The target was an anti-sigma factor antagonist from Geodermatophilaceae.

Target sequence: METVHGRAEGDGFTLVTDEDDDGELVARVSGTLDASHGPQLHQALLGALRQAPTRLVVDLSGVEYFGSAGVTALVWLSQHPEAAGKHVRVVATSRIVTGPLELTGLLQRLDVTGMPAESRPPTDPTGPAVPPSA

Starting minibinder sequence: MVVRSFGDYVVYAFFERPKGRNIVDLFFRDKRTGELYYGPYISRVNNPNPPTDAELRRWLREYLARR

The predicted pose of the binder on its target:
Amino acid sequence: METVHGRAEGDGFTLVTDEDDDGELVARVSGTLDASHGPQLHQALLGALRQAPTRLVVDLSGVEYFGSAGVTALVWLSQHPEAAGKHVRVVATSRIVTGPLELTGLLQRLDVTGMPAESRPPTDPTGPAVPPSA
Amino acid sequence: MVVRSFGDYVVYAFFERPKGRNIVDLFFRDKRTGELYYGPYISRVNNPNPPTDAELRRWLREYLARR
């Protein structure tokens, strides 16, 4: 396995790029994403996006606090011209990340996977529900 | 994070103190379209308190006036 050690550190976060088993570029983010980390996280994600030819996975499973820098980065990533023609997938495995994404509506705008099944599967009105009668 | 609804918008405010600085970072969602916009970054030198509803409403109004 070839591990590309693109490492960016803010005060309490890291971002490391590597390839998964399918050869997709993965940006693995860990730590605290508050307002002090915005510029560094932004530059690290831009670097990963430029490195990815068609798809980027942003793995947030190691994030301990998903604050304004995290939300800013994902909003930016969803709208940036460099992302045009690329698929960005976000892996979010804890409510530390999925909570803010749900509250802001970003879950509906992003390709988010990995949400914990054992956490309380949603009772989803768009899921298995029969259409309501009038 | 503080979440407030004013008219056609939802305001999201992160009040954080990175490295001791009082920072309010704002996002606005248009309820009619579902679009989320990055709002202003507010540095509050001498105000350690979370943003008030009045401040949030004023910042939204100023943002809409500039668009």

All structures and effects reported here come from computational prediction, and none was measured.

The first design changed the binder from F to R at position 27 and L to I at position 36, and was a poorer predicted binder than the starting sequence. These positions lay on the third and fourth strands. Neither sequence could be placed reliably on the target, so contacts did not explain the difference. The starting sequence remained the template, the best design so far and the basis for further changes.

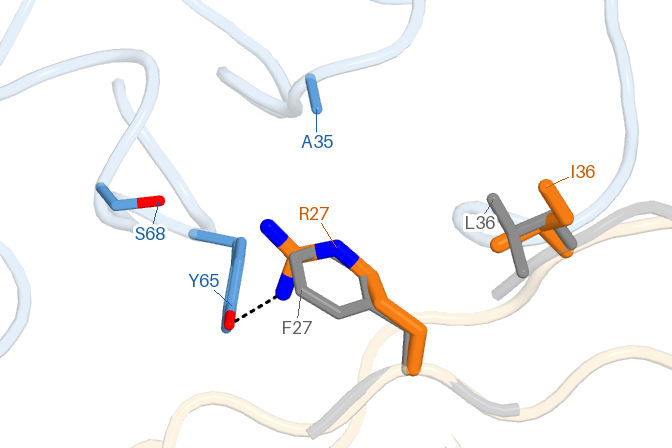
The changes F to R at position 27 and L to I at position 36 are overlaid near target A35, Y65 and S68, with old side chains gray, new ones orange and target residues blue. Only one of the repeated predictions is pictured each time, with dashes for its possible hydrogen bonds; the text goes by what most predictions agree on, which may be fewer bonds.

Changing E to W at position 35 and Y to V at position 38 gave a better predicted binder. The complex now had a defined arrangement, in which V38 on the fourth strand rested against target helix residues T72, V75 and W76, while W35 grazed target R109. A compact nonpolar side chain plausibly suited that helical surface, although neither change was tested alone. Both were carried into the new template.

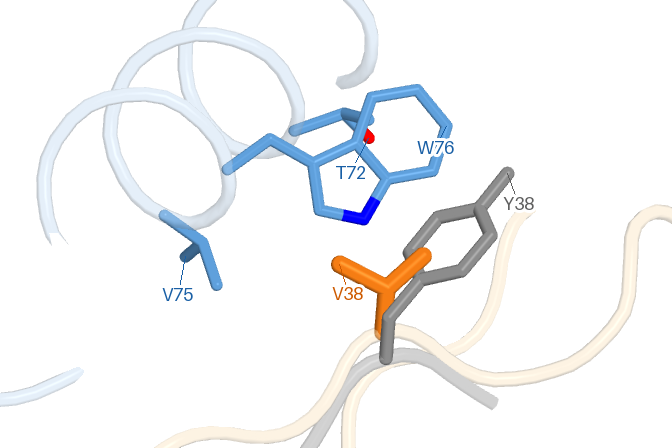
The change Y to V at position 38 is shown with target T72, V75 and W76.

With F to Q at position 14 and L to M at position 36, the design was a much poorer predicted binder. In the template, F14 on the second strand lay against target G67, S68 and V71, and L36 against target T104 and L106. The variant had no reliable placement. Glycine leaves room for a ring to approach the backbone, and a flexible, polar glutamine may have covered that patch badly, though the methionine could also have contributed.

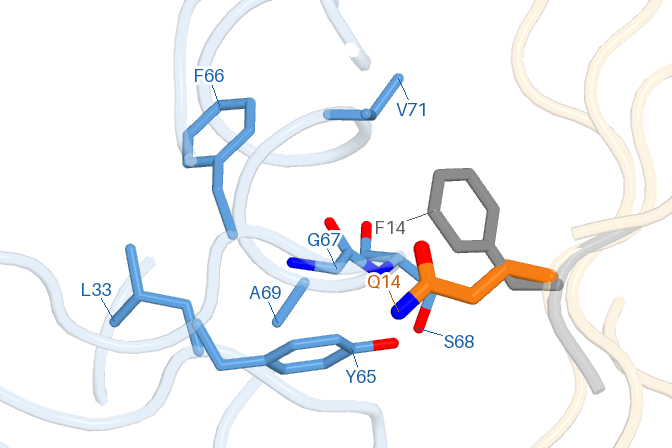
The change F to Q at position 14 is overlaid near target G67, S68 and V71.

The changes E to I at position 16 and P to L at position 18 produced a far poorer predicted binder. Binder E16 had packed against target D34 and Y65, with hydrogen bonds to the backbone of A35 and S68 and the side chains of Y65 and S68. In the following loop, P18 had touched target S36. An isoleucine side chain cannot form those bonds, which may explain why the variant's position became uncertain, but losing the rigid proline might also have mattered.

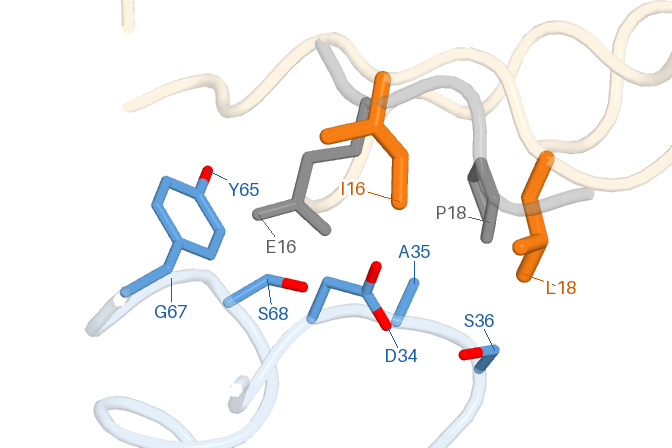
The changes E to I at position 16 and P to L at position 18 are overlaid near target D34, A35, S36, Y65 and S68.

Pairing F to N at position 14 with T to W at position 33 also made a much poorer predicted binder. No dependable complex emerged. Binder T33, in a loop, had only brushed target R109, so replacing the F14 ring with a short amide seemed the likelier cause, although the bulk of tryptophan could not be excluded.

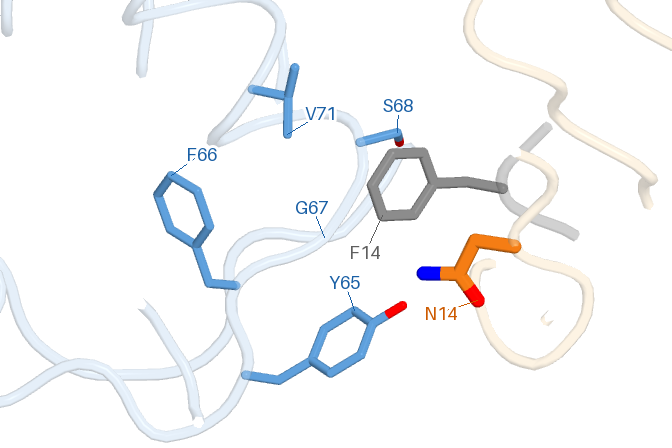
The change F to N at position 14 is overlaid near target G67, S68 and V71.

The next design carried Y to H at position 12 and F to I at position 14, and was a far poorer predicted binder. Binder Y12 had packed against target L103 and T104 and hydrogen-bonded to the L103 backbone. With both second-strand residues replaced, the binding arrangement was unresolved. Isoleucine is nonpolar but branched, which hinted that shape mattered at position 14, if the histidine was not responsible.

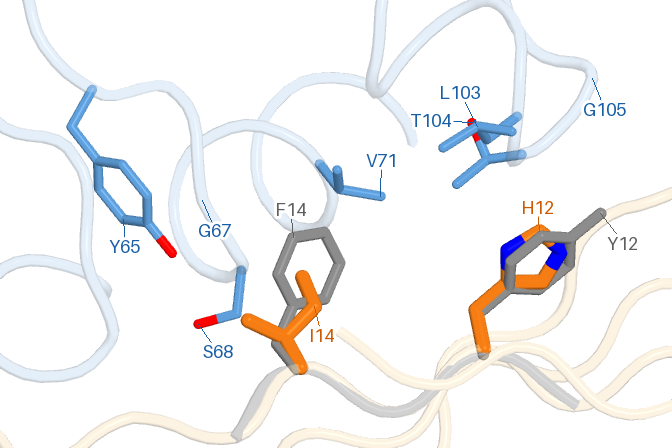
The changes Y to H at position 12 and F to I at position 14 are overlaid near target G67, V71, L103 and T104.

When F to Y at position 14 accompanied P to I at position 18, the result was a much poorer predicted binder. The template's contacts from F14 to target G67, S68 and V71, and from P18 to target S36, gave way to an uncertain placement. Tyrosine preserved the ring, so the cost presumably came from its added hydroxyl, the altered loop, or both.

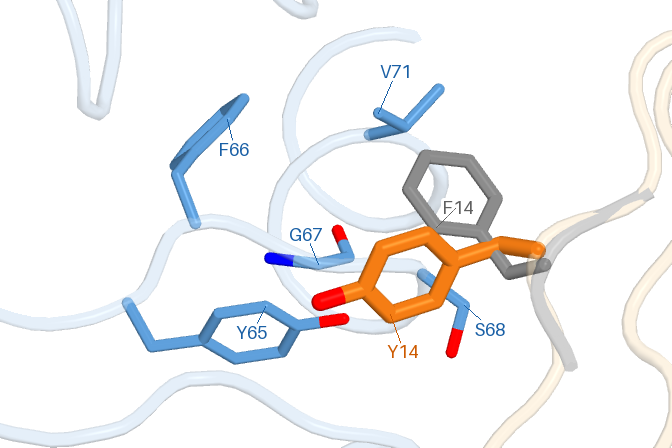
The change F to Y at position 14 is overlaid near target F66, G67, S68 and V71.

Changing F to L at position 27 and T to E at position 33 yielded a poorer predicted binder. Binder F27 had spanned target S68, V71 and T72, whereas leucine reached only V71 and T72. Position 33 stayed in marginal contact with target R109, and the glutamate formed no salt bridge. Reduced coverage of the target helix was therefore a reasonable explanation.

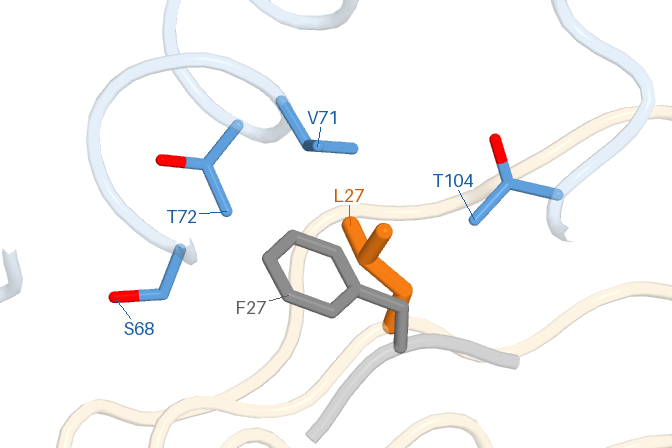
The change F to L at position 27 is shown with target S68, V71 and T72.

A design combining F to H at position 14 with F to E at position 27 was a far poorer predicted binder. The two phenylalanines had shared target S68 and V71 from neighbouring strands, and without them the binder could not be positioned with confidence. A polar ring and a carboxylate probably made poor substitutes because both are costly to remove from water.

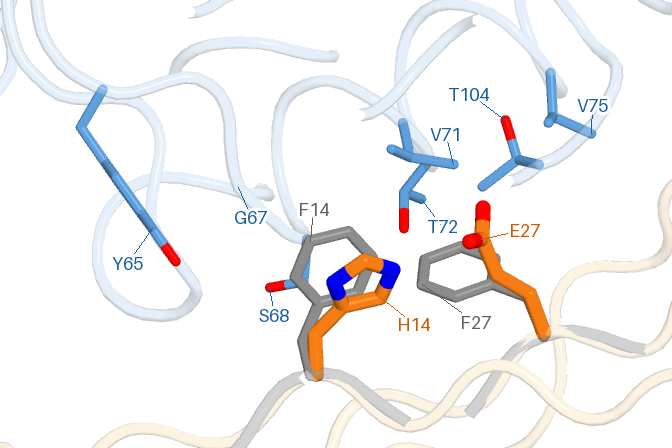
The changes F to H at position 14 and F to E at position 27 are overlaid near target G67, S68, V71 and T72.

The changes Y to F at position 12 and F to L at position 14 left a much poorer predicted binder. They removed the hydroxyl available to bond with the target L103 backbone and the ring that covered target G67, and no trustworthy arrangement remained. Keeping both positions hydrophobic was apparently insufficient.

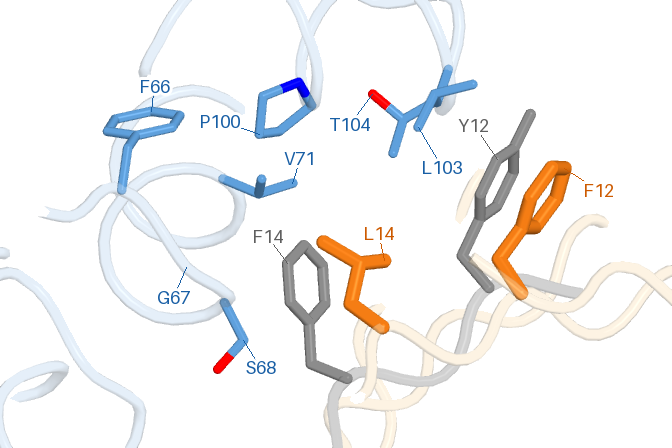
The changes Y to F at position 12 and F to L at position 14 are shown with target G67, V71, L103 and T104.

With Y to I at position 12 and Y to Q at position 41, the design was a better predicted binder and became the template. Binder I12 kept contact with target T104 but gave up the packing and hydrogen bond at L103. Binder V3 now packed against that leucine and binder R29 bonded to its backbone, while binder I23 lost contact with target A35. Position 41 only skimmed A35 before and after. The smaller residue at position 12 may have let its neighbours approach the target. Because Y12 proved dispensable, the earlier losses at positions 12 and 14 pointed more toward F14.

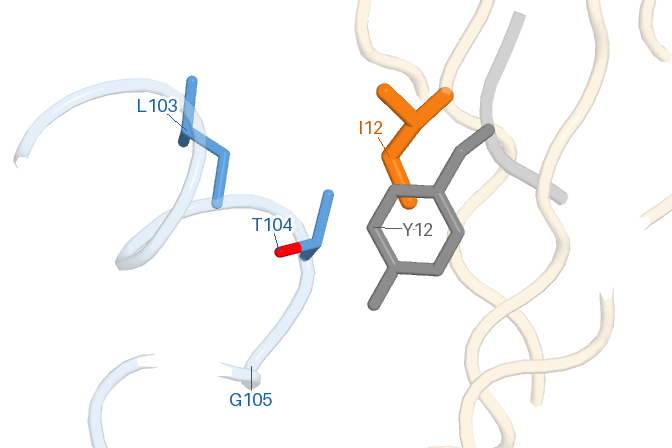
The change Y to I at position 12 is shown with target L103, T104 and G105.

Changing D to S at position 25 and L to Y at position 36 gave a much better predicted binder, and both changes entered the template. On the third strand, S25 kept the aspartate's hydrogen bond to target S68 without its packing or charge. Binder Y36 extended the leucine's contacts with target T104 and L106 to V75, Q79 and R109. It also hydrogen-bonded to the backbone of target T104, G105 and L106, and through its own backbone to Q79.

Elsewhere, binder M1 gained contact with target T104, binder I23 regained target A35, and binder V38 lost target V75. The hydrogen bond from binder R29 moved from the target backbone at L103 to T104. Either the tyrosine's wider reach or the removal of a charge beside target S68 could have accounted for the gain.

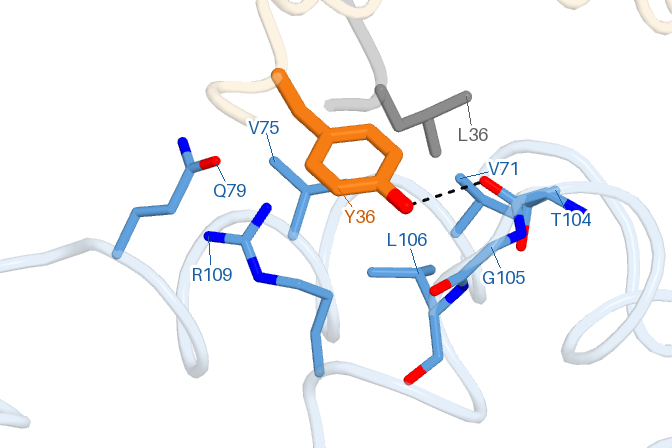
The change L to Y at position 36 is shown with target V75, Q79, T104, G105, L106 and R109.

The combination of F to L at position 15 and W to E at position 35 made a poorer predicted binder. Position 15 had no consistent target contact in either form. Binder W35 had by now settled against target Q79, which glutamate scarcely reached. Loss of the broad indole surface was the more direct explanation, although position 15 might have affected the binder's fold.

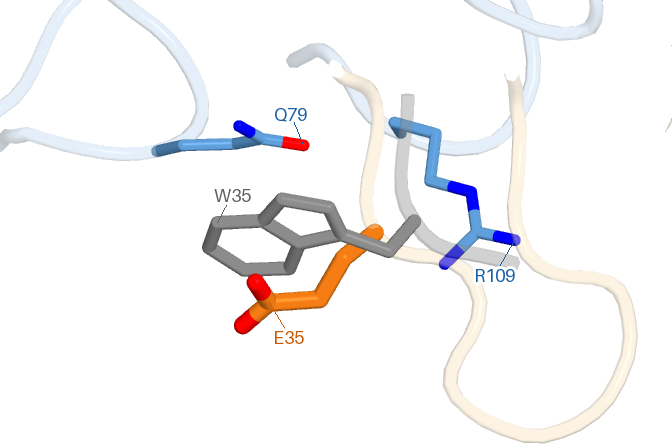
The change W to E at position 35 is shown with target Q79 and R109.

A design with Y to L at position 36 and Y to W at position 63 was about as good a predicted binder as the template, which was retained. Binder L36 touched only target T104 and L106 and lacked the tyrosine's hydrogen bonds, while position 63, in the binder's helix, made no lasting target contact either way. Nearby, binder V38 exchanged target T72 for V75, and binder R29 added contacts with target L103 and T104. Binder M1 and W35 lost their packing on target T104 and Q79, respectively. The many contacts of Y36 thus seemed to add little, suggesting that S25 had contributed to the earlier gain, unless W63 compensated here.

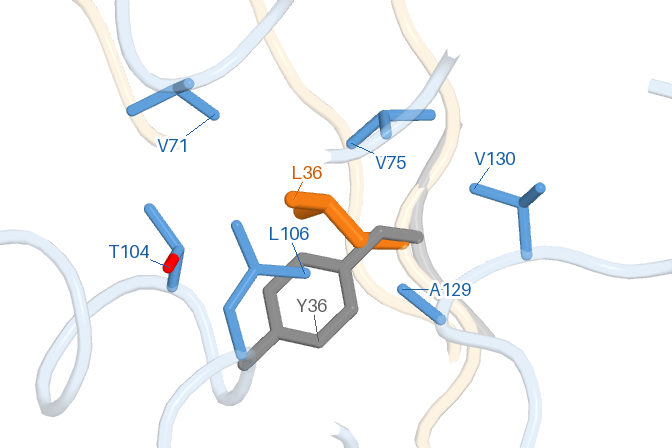
The change Y to L at position 36 is overlaid near target V71, V75, T104 and L106.

Changing M to H at position 1 and R to Y at position 29 produced a far poorer predicted binder. Binder M1 had lain against target P100, L103 and T104, of which histidine retained only L103. Binder Y29 lacked the arginine's bond to the target T104 backbone and instead met G127 and P128 near the target's C terminus, while binder V10 met target V130. Binder Y36 also lost its packing on target Q79 and its bonds to G105 and L106. The new contacts apparently did not offset the disruption around target T104.

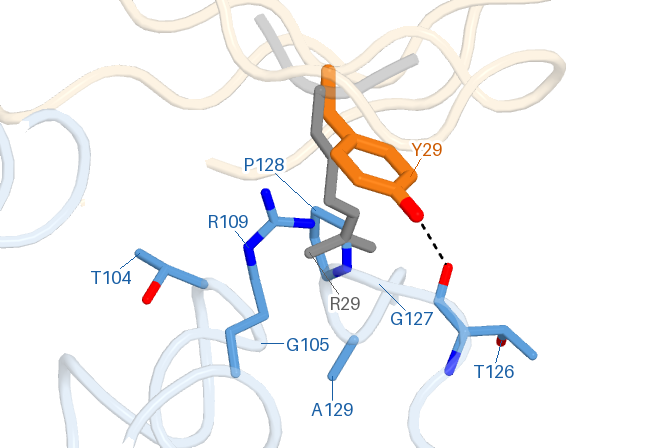
The change R to Y at position 29 is shown with target T104, G127 and P128.

With M to F at position 1 and F to Y at position 14, the design was a poorer predicted binder. Binder F1 kept target P100 and L103 but lost T104. Binder Y14 preserved the ring's packing and added a hydrogen bond to the target F66 backbone. That bond may not have repaid the cost of burying a hydroxyl, or the loss at position 1 may have outweighed it.

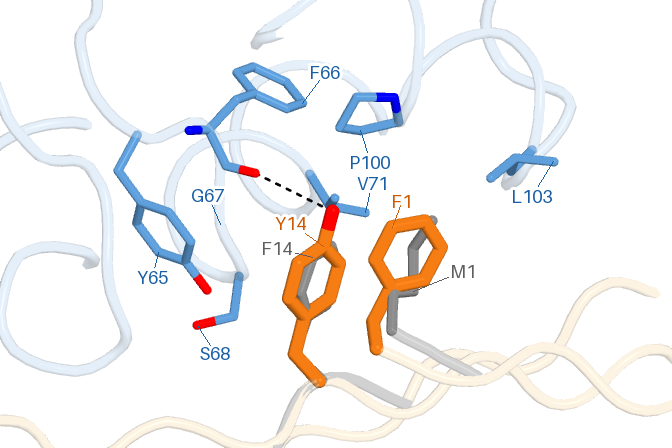
The changes M to F at position 1 and F to Y at position 14 are shown with target F66, G67, V71, P100 and L103.

The best design overall was the template carrying I12, S25, W35, Y36, V38 and Q41. It was a far better predicted binder than the starting sequence and had a confidently modelled interface.

Final binder sequence: MVVRSFGDYVVIAFFERPKGRNIVSLFFRDKRTGWYYVGPQISRVNNPNPPTDAELRRWLREYLARR

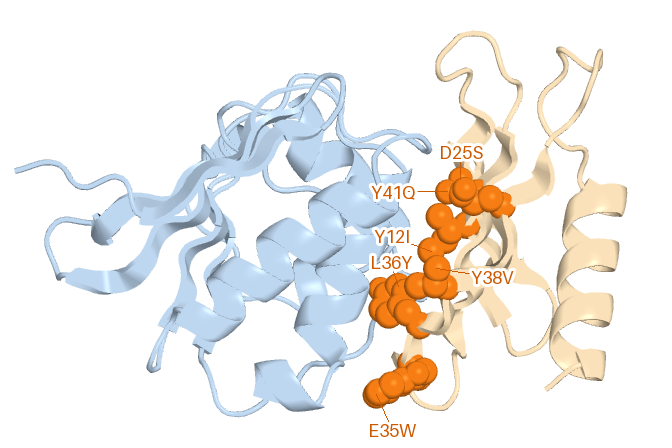
The whole final complex is shown with the target pale blue, the binder pale orange and the side chains that differ from the start as orange spheres.

Taken together, the predictions favored a binder sheet presenting phenylalanines at positions 14 and 27 to the target patch of G67, S68, V71 and T72. Beside these rings they favored hydrogen-bonding groups, with E16 reaching target A35, Y65 and S68 and a small, neutral S25 meeting S68. Around target L103 and T104, the preferred binder residues were a flexible, nonpolar M1, an aliphatic I12 and an R29 able to bond to the backbone. Along the target helix, a broad ring at binder position 35 and a compact valine at 38 suited Q79 and T72, while position 36 accommodated tyrosine or leucine.

Because changes came in pairs, these individual preferences remained inferences. Every design that replaced F14 or F27 was a poorer predicted binder, even when the substitute was similar. The predictions also weighed against designs that replaced E16, P18, M1 or R29, or returned glutamate to position 35.